Side-chain changes in a minibinder against Aerococcus ADP-ribosylglycohydrolase

The target is ADP-ribosylglycohydrolase from Aerococcus.

Target sequence: MLGAIIGDIVGSRFELNNYRGKDFELFHPDCHLTDDSIMTLAVGEALMKAVGRSGGLAKDAEFLGLLEEEAVRSMQTWGRKYPTAGYGKNFFRWIYSRKPQPYQSIGNGAGMRISPVADLARSEEEVLAWGSVVTGISHDSEEAFLGAWTLALAIYQAKTGVDPEDIFKQIATEVYDLNFTIDNLRPHYSFHANCADSIPQALVAVRDGEDFEDCLRLAVSLGGDSDTIASMAGAMAAYLYPIPQAIADQALSYLDDDQAALYHAWQDFCRKYQA

Starting binder sequence: SPLRELLEFVKQNVLNPEDVEEAIEVSGEAFFEVFMAFKHGKKGVSRSERVELIALMERFIKALLKPEPDKDEIVNALEDLIALHEELMDKLNQ

The predicted pose of the binder on its target:
């Protein structure tokens, strides 16, 4: 969760005015949380509520039904609370629908919000089961499922100590073309909001990066949907590199009281289930 | 324009829940029209104009969702939103 939120905040001021380089102030008065962070928090809340209702972590049909209900409820509640956070047009419609239905979105919103699934999961089976629910309530396209699963599994594998080279090699063999560098792509990359044209870029930013900050700087430097690329990169990079305390503290200062309360509840919840 | 058609509808009708959902959808599409132009890497709108657009959108949505909606409040919020939206679209279409 934290790595995704940091990436969102760092990239947020460049979303409408891309900076195609790495030499920028990491934080700025114009930085803010966007829909990336709001929906990531909402997914975390949904997981906590589903576990509370079921009495524990599970992946059976009953638990997945509870998670579906809570994911819709939390995303609509938090979406309506921050209506101008930056949601896509169809997701904005979904937030306010009285009977929300999945709409075959291929948007990278499926990837941007997925990190809590990987943070909490205890197995790849849980990652895939929970990820399918959180994704399928709105983004039920083949492209979006593939994007959410691939990113969530990459984050989970990084969390559990799988060699990053093996993670990237498997993805490159089975899912996405990763045969590029951020530096070589940067002159040719334009704005894309779909999973297939942004999730590989976030993964490569993590692969090319030398520390947590460098991963974020590479992701932002690519341009395009820079806060979302940085959010997805930050979610994985946080398990490969320590997050400097100064960066974590400064990013958390952007949260309002309600966002901070949810974030801290999430941290306590994850500690409870990581023993 | 879809926003001006919505304004005339709001002036002449009592909104039911379906009308409120449609009003949010129509205003949302107009809001995204401005922001998607920026995301595709063109034309600067000032920070103050972006903050103002966000504030007008939130004001309109809140007016629509009140338990006892006030038509004058909804109309005034929508008129202000239309004025800024048209100004920003003129800048983007130069």
């Amino acid at each position: 969760m934290l790595g995704a939120i940091i990436g969102d905040i760092v990239g947020s001021r460049f979303e409408l005015n891309n900076y195609r380089g790495k030499d920028f102030e990491l934080f700025h008065p114009d930085c803010h949380l966007t829909d990336d962070s709001i929906m990531t928090l909402a997914v975390g809340e949904a997981l906590m509520k589903a576990v509370g209702r079921s009495g524990g972590l599970a992946k059976d049909a009953e638990f997945l039904g509870l998670l579906e209900e809570e994911a819709v409820r939390s995303m609509q509640t938090w979406g309506r609370k921050y209506p101008t956070a930056g949601y896509g047009k169809n997701f904005f419609r979904w937030i306010y629908s009285r009977k929300p239905q999945p709409y075959q979105s291929i948007g990278n919103g499926a990837g941007m919000r997925i990190s809590p699934v990987a943070d909490l999961a205890r197995s790849e089976e849980e990652v895939l089961a929970w990820g399918s629910v959180v994704t399928g309530i709105s983004h039920d396209s083949e492209e979006a499922f593939l994007g959410a699963w691939t990113l969530a599994l990459a984050i989970y594998q990084a969390k559990t100590g799988v060699d990053p080279e093996d993670i990237f090699k498997q993805i490159a063999t089975e899912v996405y073309d990763l045969n590029f560098t951020i530096d070589n792509l940067r002159p040719h990359y334009s704005f894309h909001a779909n999973c297939a044209d942004s999730i590989p870029q976030a993964l490569v930013a993590v692969r090319d990066g030398e520390d947590f900050e460098d991963c974020l700087r590479l992701a932002v430097s690519l341009g395009g949907d820079s806060d979302t690329i940085a959010s997805m990169a930050g979610a994985m990079a946080a398990y490969l590199y320590p997050i400097p305390q100064a960066i974590a503290d400064q990013a958390l200062s952007y949260l309002d009281d309600d966002q901070a309360a949810l974030y801290h509840a999430w941290q306590d919840f994850c500690r409870k289930y990581q023993a | 324009s879809p926003l001006r058609e919505l304004l005339e509808f709001v002036k002449q009708n009592v909104l039911n829940p379906e009308d409120v959902e449609e009003a949010i959808e129509v205003s949302g599409e107009a809001f995204f029209e401005v922001f998607m132009a920026f995301k595709h890497g063109k034309k600067g709108v000032s920070r103050s104009e972006r903050v103002e657009l966000i504030a007008l959108m939130e004001r309109f949505i809140k007016a629509l969702l009140k338990p006892e909606p006030d038509k004058d409040e909804i109309v005034n919020a929508l008129e202000d939103l239309i004025a800024l939206h048209e100004e920003l679209m003129d800048k983007l279409n130069q």

All structures and binding effects described here are computed, not measured.

Round 1. Q: Where does a variant with both F35M and E58M stand relative to the starting design? A: Far behind it in predicted binding, so the start remains the current lead. In the start, binder F35 on helix 2 rests against target L16, while binder E58 on helix 3 lies against target P83 and T84 and hydrogen-bonds to T84. The variant cannot be placed reliably on the target, so its contacts are unknown. Flexible methionines replace both an aromatic ring and a carboxylate, and either change, or both, could be responsible.

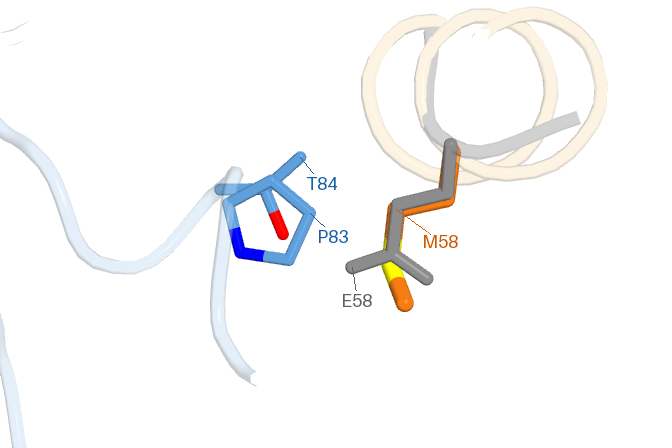
E58M is shown beside target P83 and T84, with the old side chain in gray, the new one in orange and the target's residues in blue. Dashes in these pictures mark polar contacts in a single prediction; the description keeps to bonds found in a majority of the models.

Round 2. Q: Does the E18F variant bind more tightly than the current lead? A: No, binding is predicted to be weaker, and the change is dropped. Binder E18, on helix 2, only grazes target R98, and the phenylalanine variant yields no trustworthy bound structure. An acidic side chain may suit the surroundings of this positively charged arginine better than a bulky hydrophobic ring does.

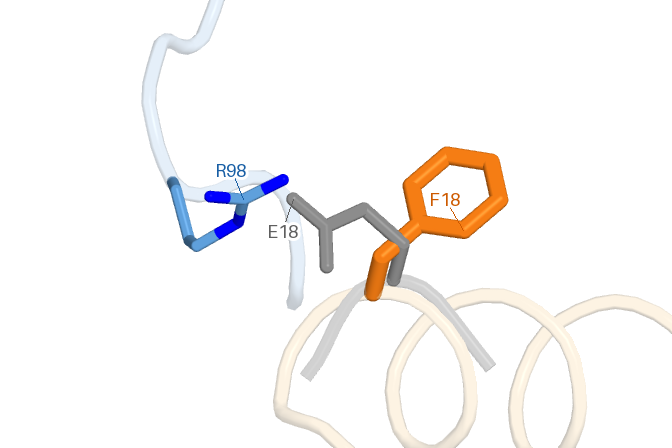
E18F is shown with target R98.

Round 3. Q: With E58Y, is the design a worse binder than the current lead? A: Yes, it is predicted to bind far worse, so E58 stays. The glutamate fits against the target loop at P83 and T84, whereas the tyrosine variant has no dependable placement. Its ring may be too large for the site, or the lost charge may matter. Replacing E58 alone can evidently be costly, though that does not settle which change did the harm in round 1.

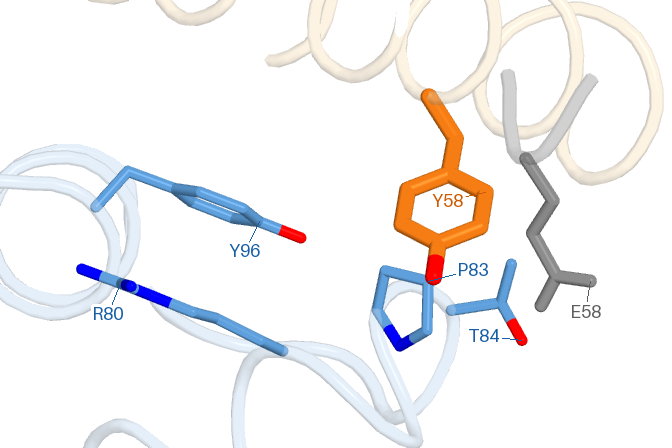
E58Y is shown among target R80, P83, T84 and Y96.

Round 4. Q: How does binding shift, if at all, with E18D and E25G together? A: Predicted binding shifts sharply upward, and this variant becomes the current lead. Both positions are on the binder's helix 2. The shorter D18 forms a salt bridge with target R98, which E18 hardly touched. G25 gives up the packing and salt bridge that E25 had with target R93, but binder E22 now pairs with that arginine. The new arrangement of acids may suit the two arginines better, although neither change can be credited separately.

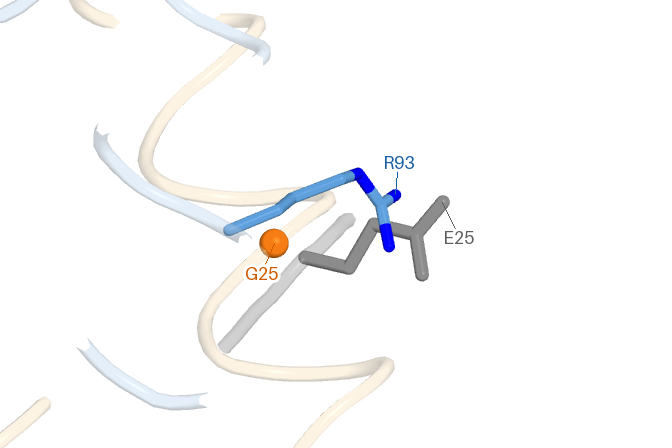
E25G is shown with target R93.

Round 5. Q: Where does E21Q place the binder relative to the current lead? A: Behind it in predicted binding, so E21 is kept. Binder E21, on helix 2, lies against target S97 and R98, making a salt bridge to the arginine's side chain and a hydrogen bond to its backbone. Q21 keeps the hydrogen bond and sits against target Y96 and S97, but its neutral amide cannot form the salt bridge. Since the two side chains are similar in size, charge is the likely difference.

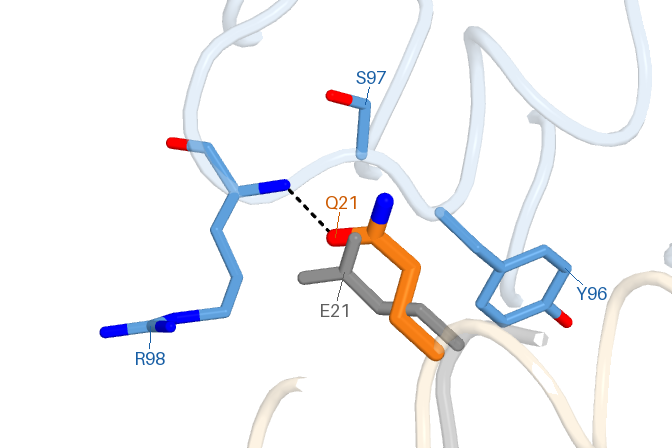
E21Q is shown alongside target Y96, S97 and R98.

Round 6. Q: Does P17E make the binder hold the target more tightly than the current lead does? A: No, computed binding is essentially unchanged, and P17 stays. This helix 2 proline rests against target R98, and the glutamate keeps that contact while adding a salt bridge. In the current lead, binder D18 and E21 already pair with the arginine, so another acid may have little to add.

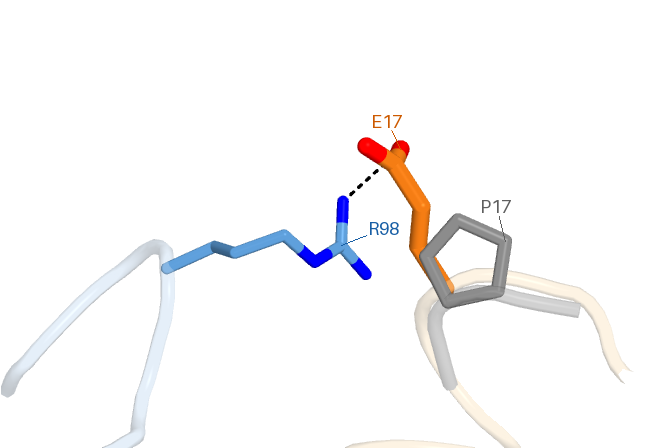
P17E is shown next to target R98.

Round 7. Q: After R50E, is the design a worse binder than the current lead? A: No, it is predicted to bind about the same, and the change is not carried forward. Binder R50, on helix 3, hydrogen-bonds to target H32, which E50 scarcely reaches. The salt bridge from binder R47 to target D30 also disappears, as does the contact of binder I61 with target F92. These interactions appear dispensable here, or their loss is offset in a way the contacts do not show.

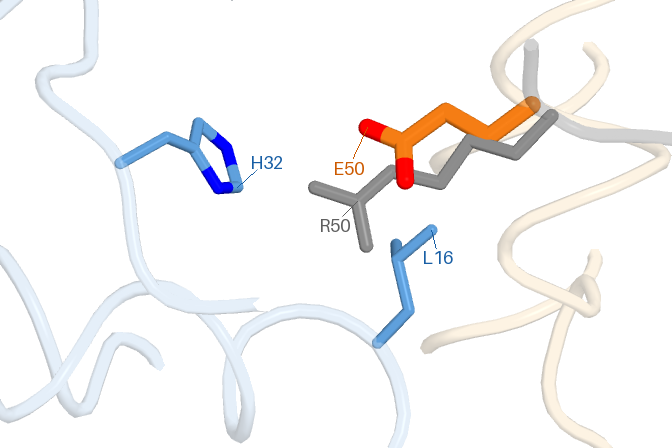
R50E is shown with target L16 and H32.

Round 8. Q: Which way, if any, does I24V move binding? A: Predicted binding hardly moves, so the current lead stands. Binder I24, on helix 2, nestles against the rings of target F92 and Y96, and valine reaches both as well. Both side chains are branched and hydrophobic, and this aromatic patch seems to tolerate one carbon fewer.

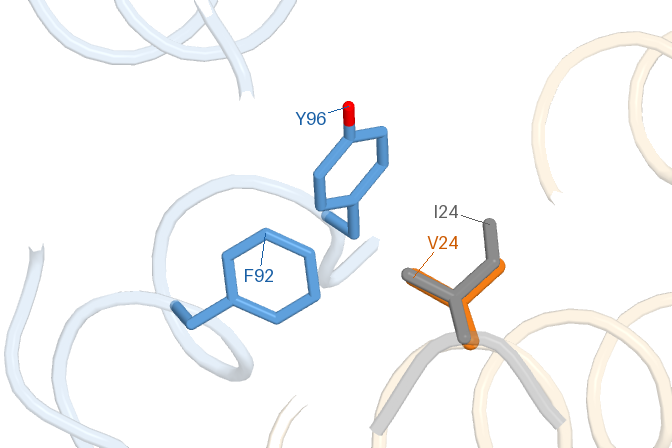
I24V is shown beside target F92 and Y96.

Round 9. Q: Where does the E21L variant stand against the current lead? A: Far behind in predicted binding, and it is set aside. Leucine touches target Y96 and R98 but can make neither the salt bridge nor the backbone hydrogen bond of binder E21. Binder P17 also loses contact with target R98, and binder I61 with target F92. Glutamine kept the hydrogen bond and cost less, which suggests that both polar interactions contribute.

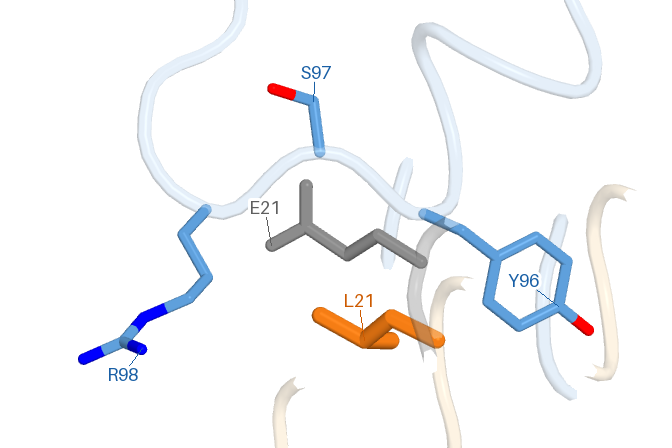
E21L is shown with target Y96, S97 and R98.

Round 10. Q: Does the E21P variant bind more tightly than the current lead? A: No, predicted binding is far weaker, and E21 again stays. No reliable bound structure emerges, so the explanation rests on general chemistry. Proline cannot reproduce the glutamate's polar interactions with target R98, and, lacking a backbone NH, it may also distort the binder's helix 2.

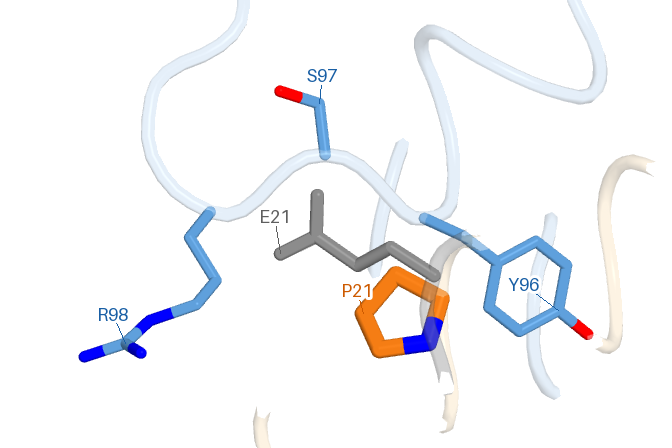
E21P is shown near target Y96, S97 and R98.

Round 11. Q: Does I54W leave the design a worse binder than the current lead? A: Yes, it is predicted to bind worse, and the change is dropped. Binder I54, on helix 3, touches target T84, while tryptophan spreads across target P83, T84 and F92. Meanwhile binder E58 loses both its packing and its hydrogen bond with target T84. The large indole may crowd this loop, gaining contacts of its own at the expense of its neighbor's fit.

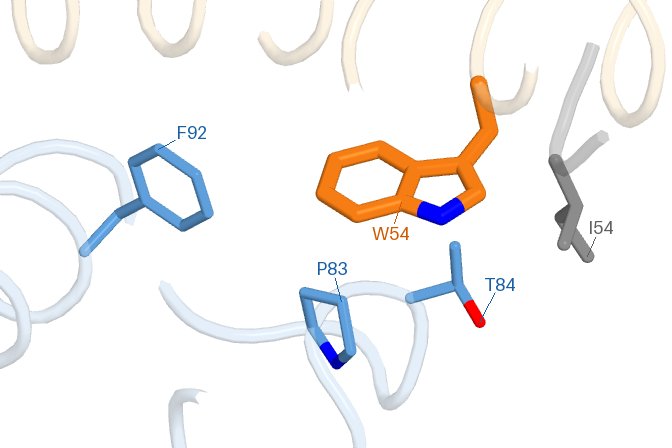
I54W is shown among target P83, T84 and F92.

Round 12. Q: How, if at all, does binding shift with F31I? A: There is no appreciable predicted shift, and F31 is retained. This helix 2 ring leans on target T84, whereas isoleucine makes no consistent contact with the target. Elsewhere, binder R50 comes to rest on target L16. Either the ring contributes little or the new contact compensates for it.

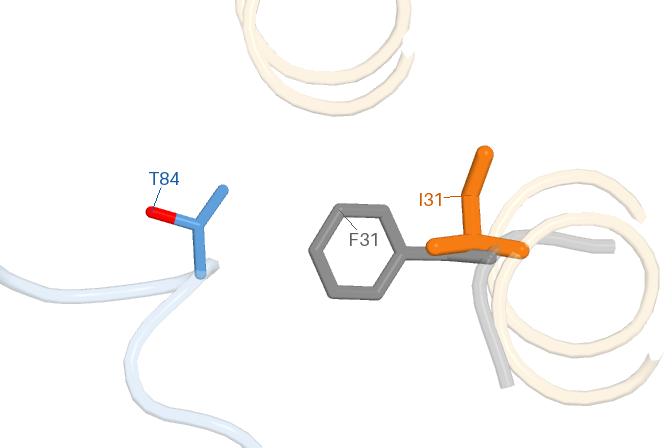
F31I is shown with target T84.

Round 13. Q: Where do V26L and F38Y together put the binder relative to the current lead? A: About level in predicted binding, and neither helix 2 change is kept. Binder position 26 only brushes target R93, whether it holds valine or leucine. Binder Y38 settles against target L16, which F38 touches only lightly in the current lead, and binder R50 gains contact with that leucine too. The added packing brings no evident benefit, though opposing effects of the two changes cannot be excluded.

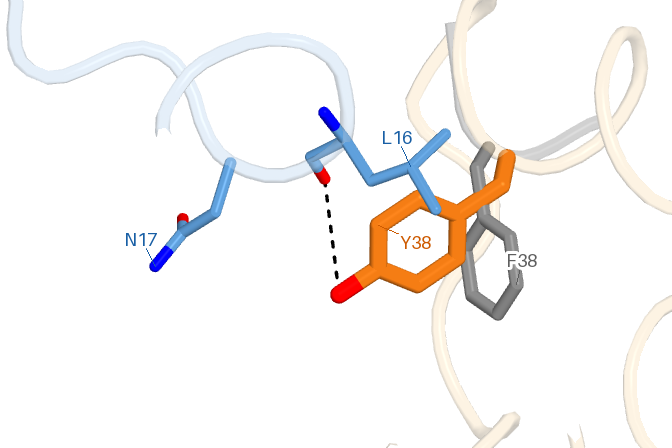
F38Y is shown beside target L16 and N17.

Round 14. Q: Does the I54G variant bind more tightly than the current lead? A: Yes, it is predicted to bind more tightly, and it becomes the current lead. Glycine gives up most of the isoleucine's contact with target T84, and binder E58 loses its hydrogen bond to that threonine, while binder R50 gains contact with target L16. These contacts do not readily explain the result, since the same R50 contact came without improvement in rounds 12 and 13. Taken with I54W, it suggests that less bulk here lets helix 3 sit more comfortably against the target.

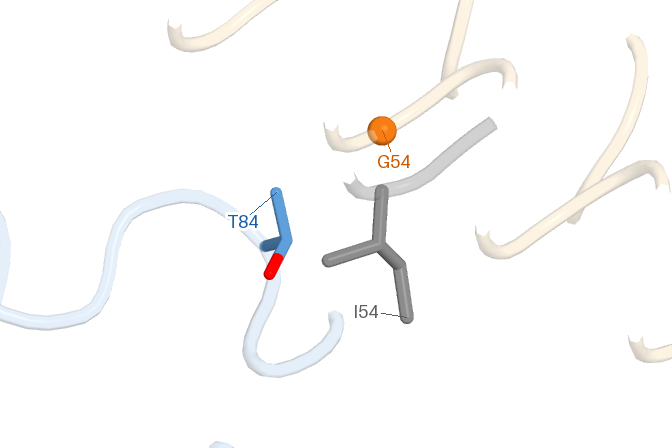
I54G is shown next to target T84.

Round 15. Q: With F38L, is the design a worse binder than the current lead? A: No, it is predicted to bind better, and the change is kept. In the design carrying G54, binder F38 on helix 2 lies against target L16, and L38 does the same. The smaller aliphatic side chain may match the target leucine's shape better, but the contacts alone do not reveal why it is preferred.

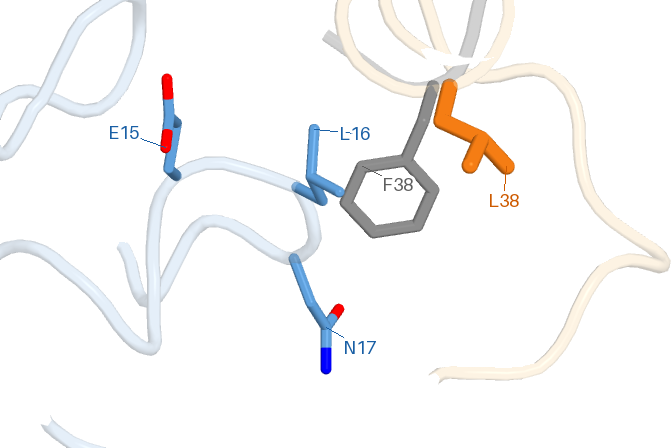
F38L is shown with target E15, L16 and N17.

The best design overall carries E18D, E25G, F38L and I54G. It is predicted to bind far better than the start, with a confidently modelled interface.

Final binder sequence: SPLRELLEFVKQNVLNPDDVEEAIGVSGEAFFEVFMALKHGKKGVSRSERVELGALMERFIKALLKPEPDKDEIVNALEDLIALHEELMDKLNQ

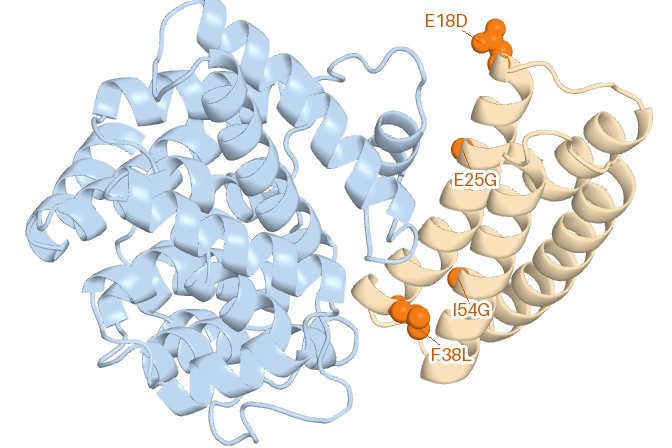
The whole final complex is shown with the target in pale blue, the binder in pale orange and the side chains that differ from the start as orange spheres.

Against this target, the predictions favor acidic side chains facing target R98 and R93. The clearest preference is for glutamate at binder position 21, which engages both the side chain and the backbone of target R98. Binder D18 pairs with the same arginine and is favored in combination with G25, while binder E22 and E29 pair with target R93. On helix 3, the predictions favor keeping E58 against target P83 and T84, even without its hydrogen bond, and placing glycine at nearby binder position 54.

Hydrophobic packing supplies much of the remaining modelled interface. Binder I24, M57, I61 and L65 cover the patch formed by target F92 and Y96, and valine also serves at binder position 24. Binder F35 and L38 meet target L16, with leucine preferred to phenylalanine at 38. Binder F32 lies against target G88 and K89, and binder K39 pairs with target E15, though neither position is tested. The predictions argue against glutamine and especially leucine or proline at binder position 21, and against phenylalanine at 18, tryptophan at 54 and tyrosine at 58. They appear to reward matched charge and an uncrowded fit more than added contact for its own sake.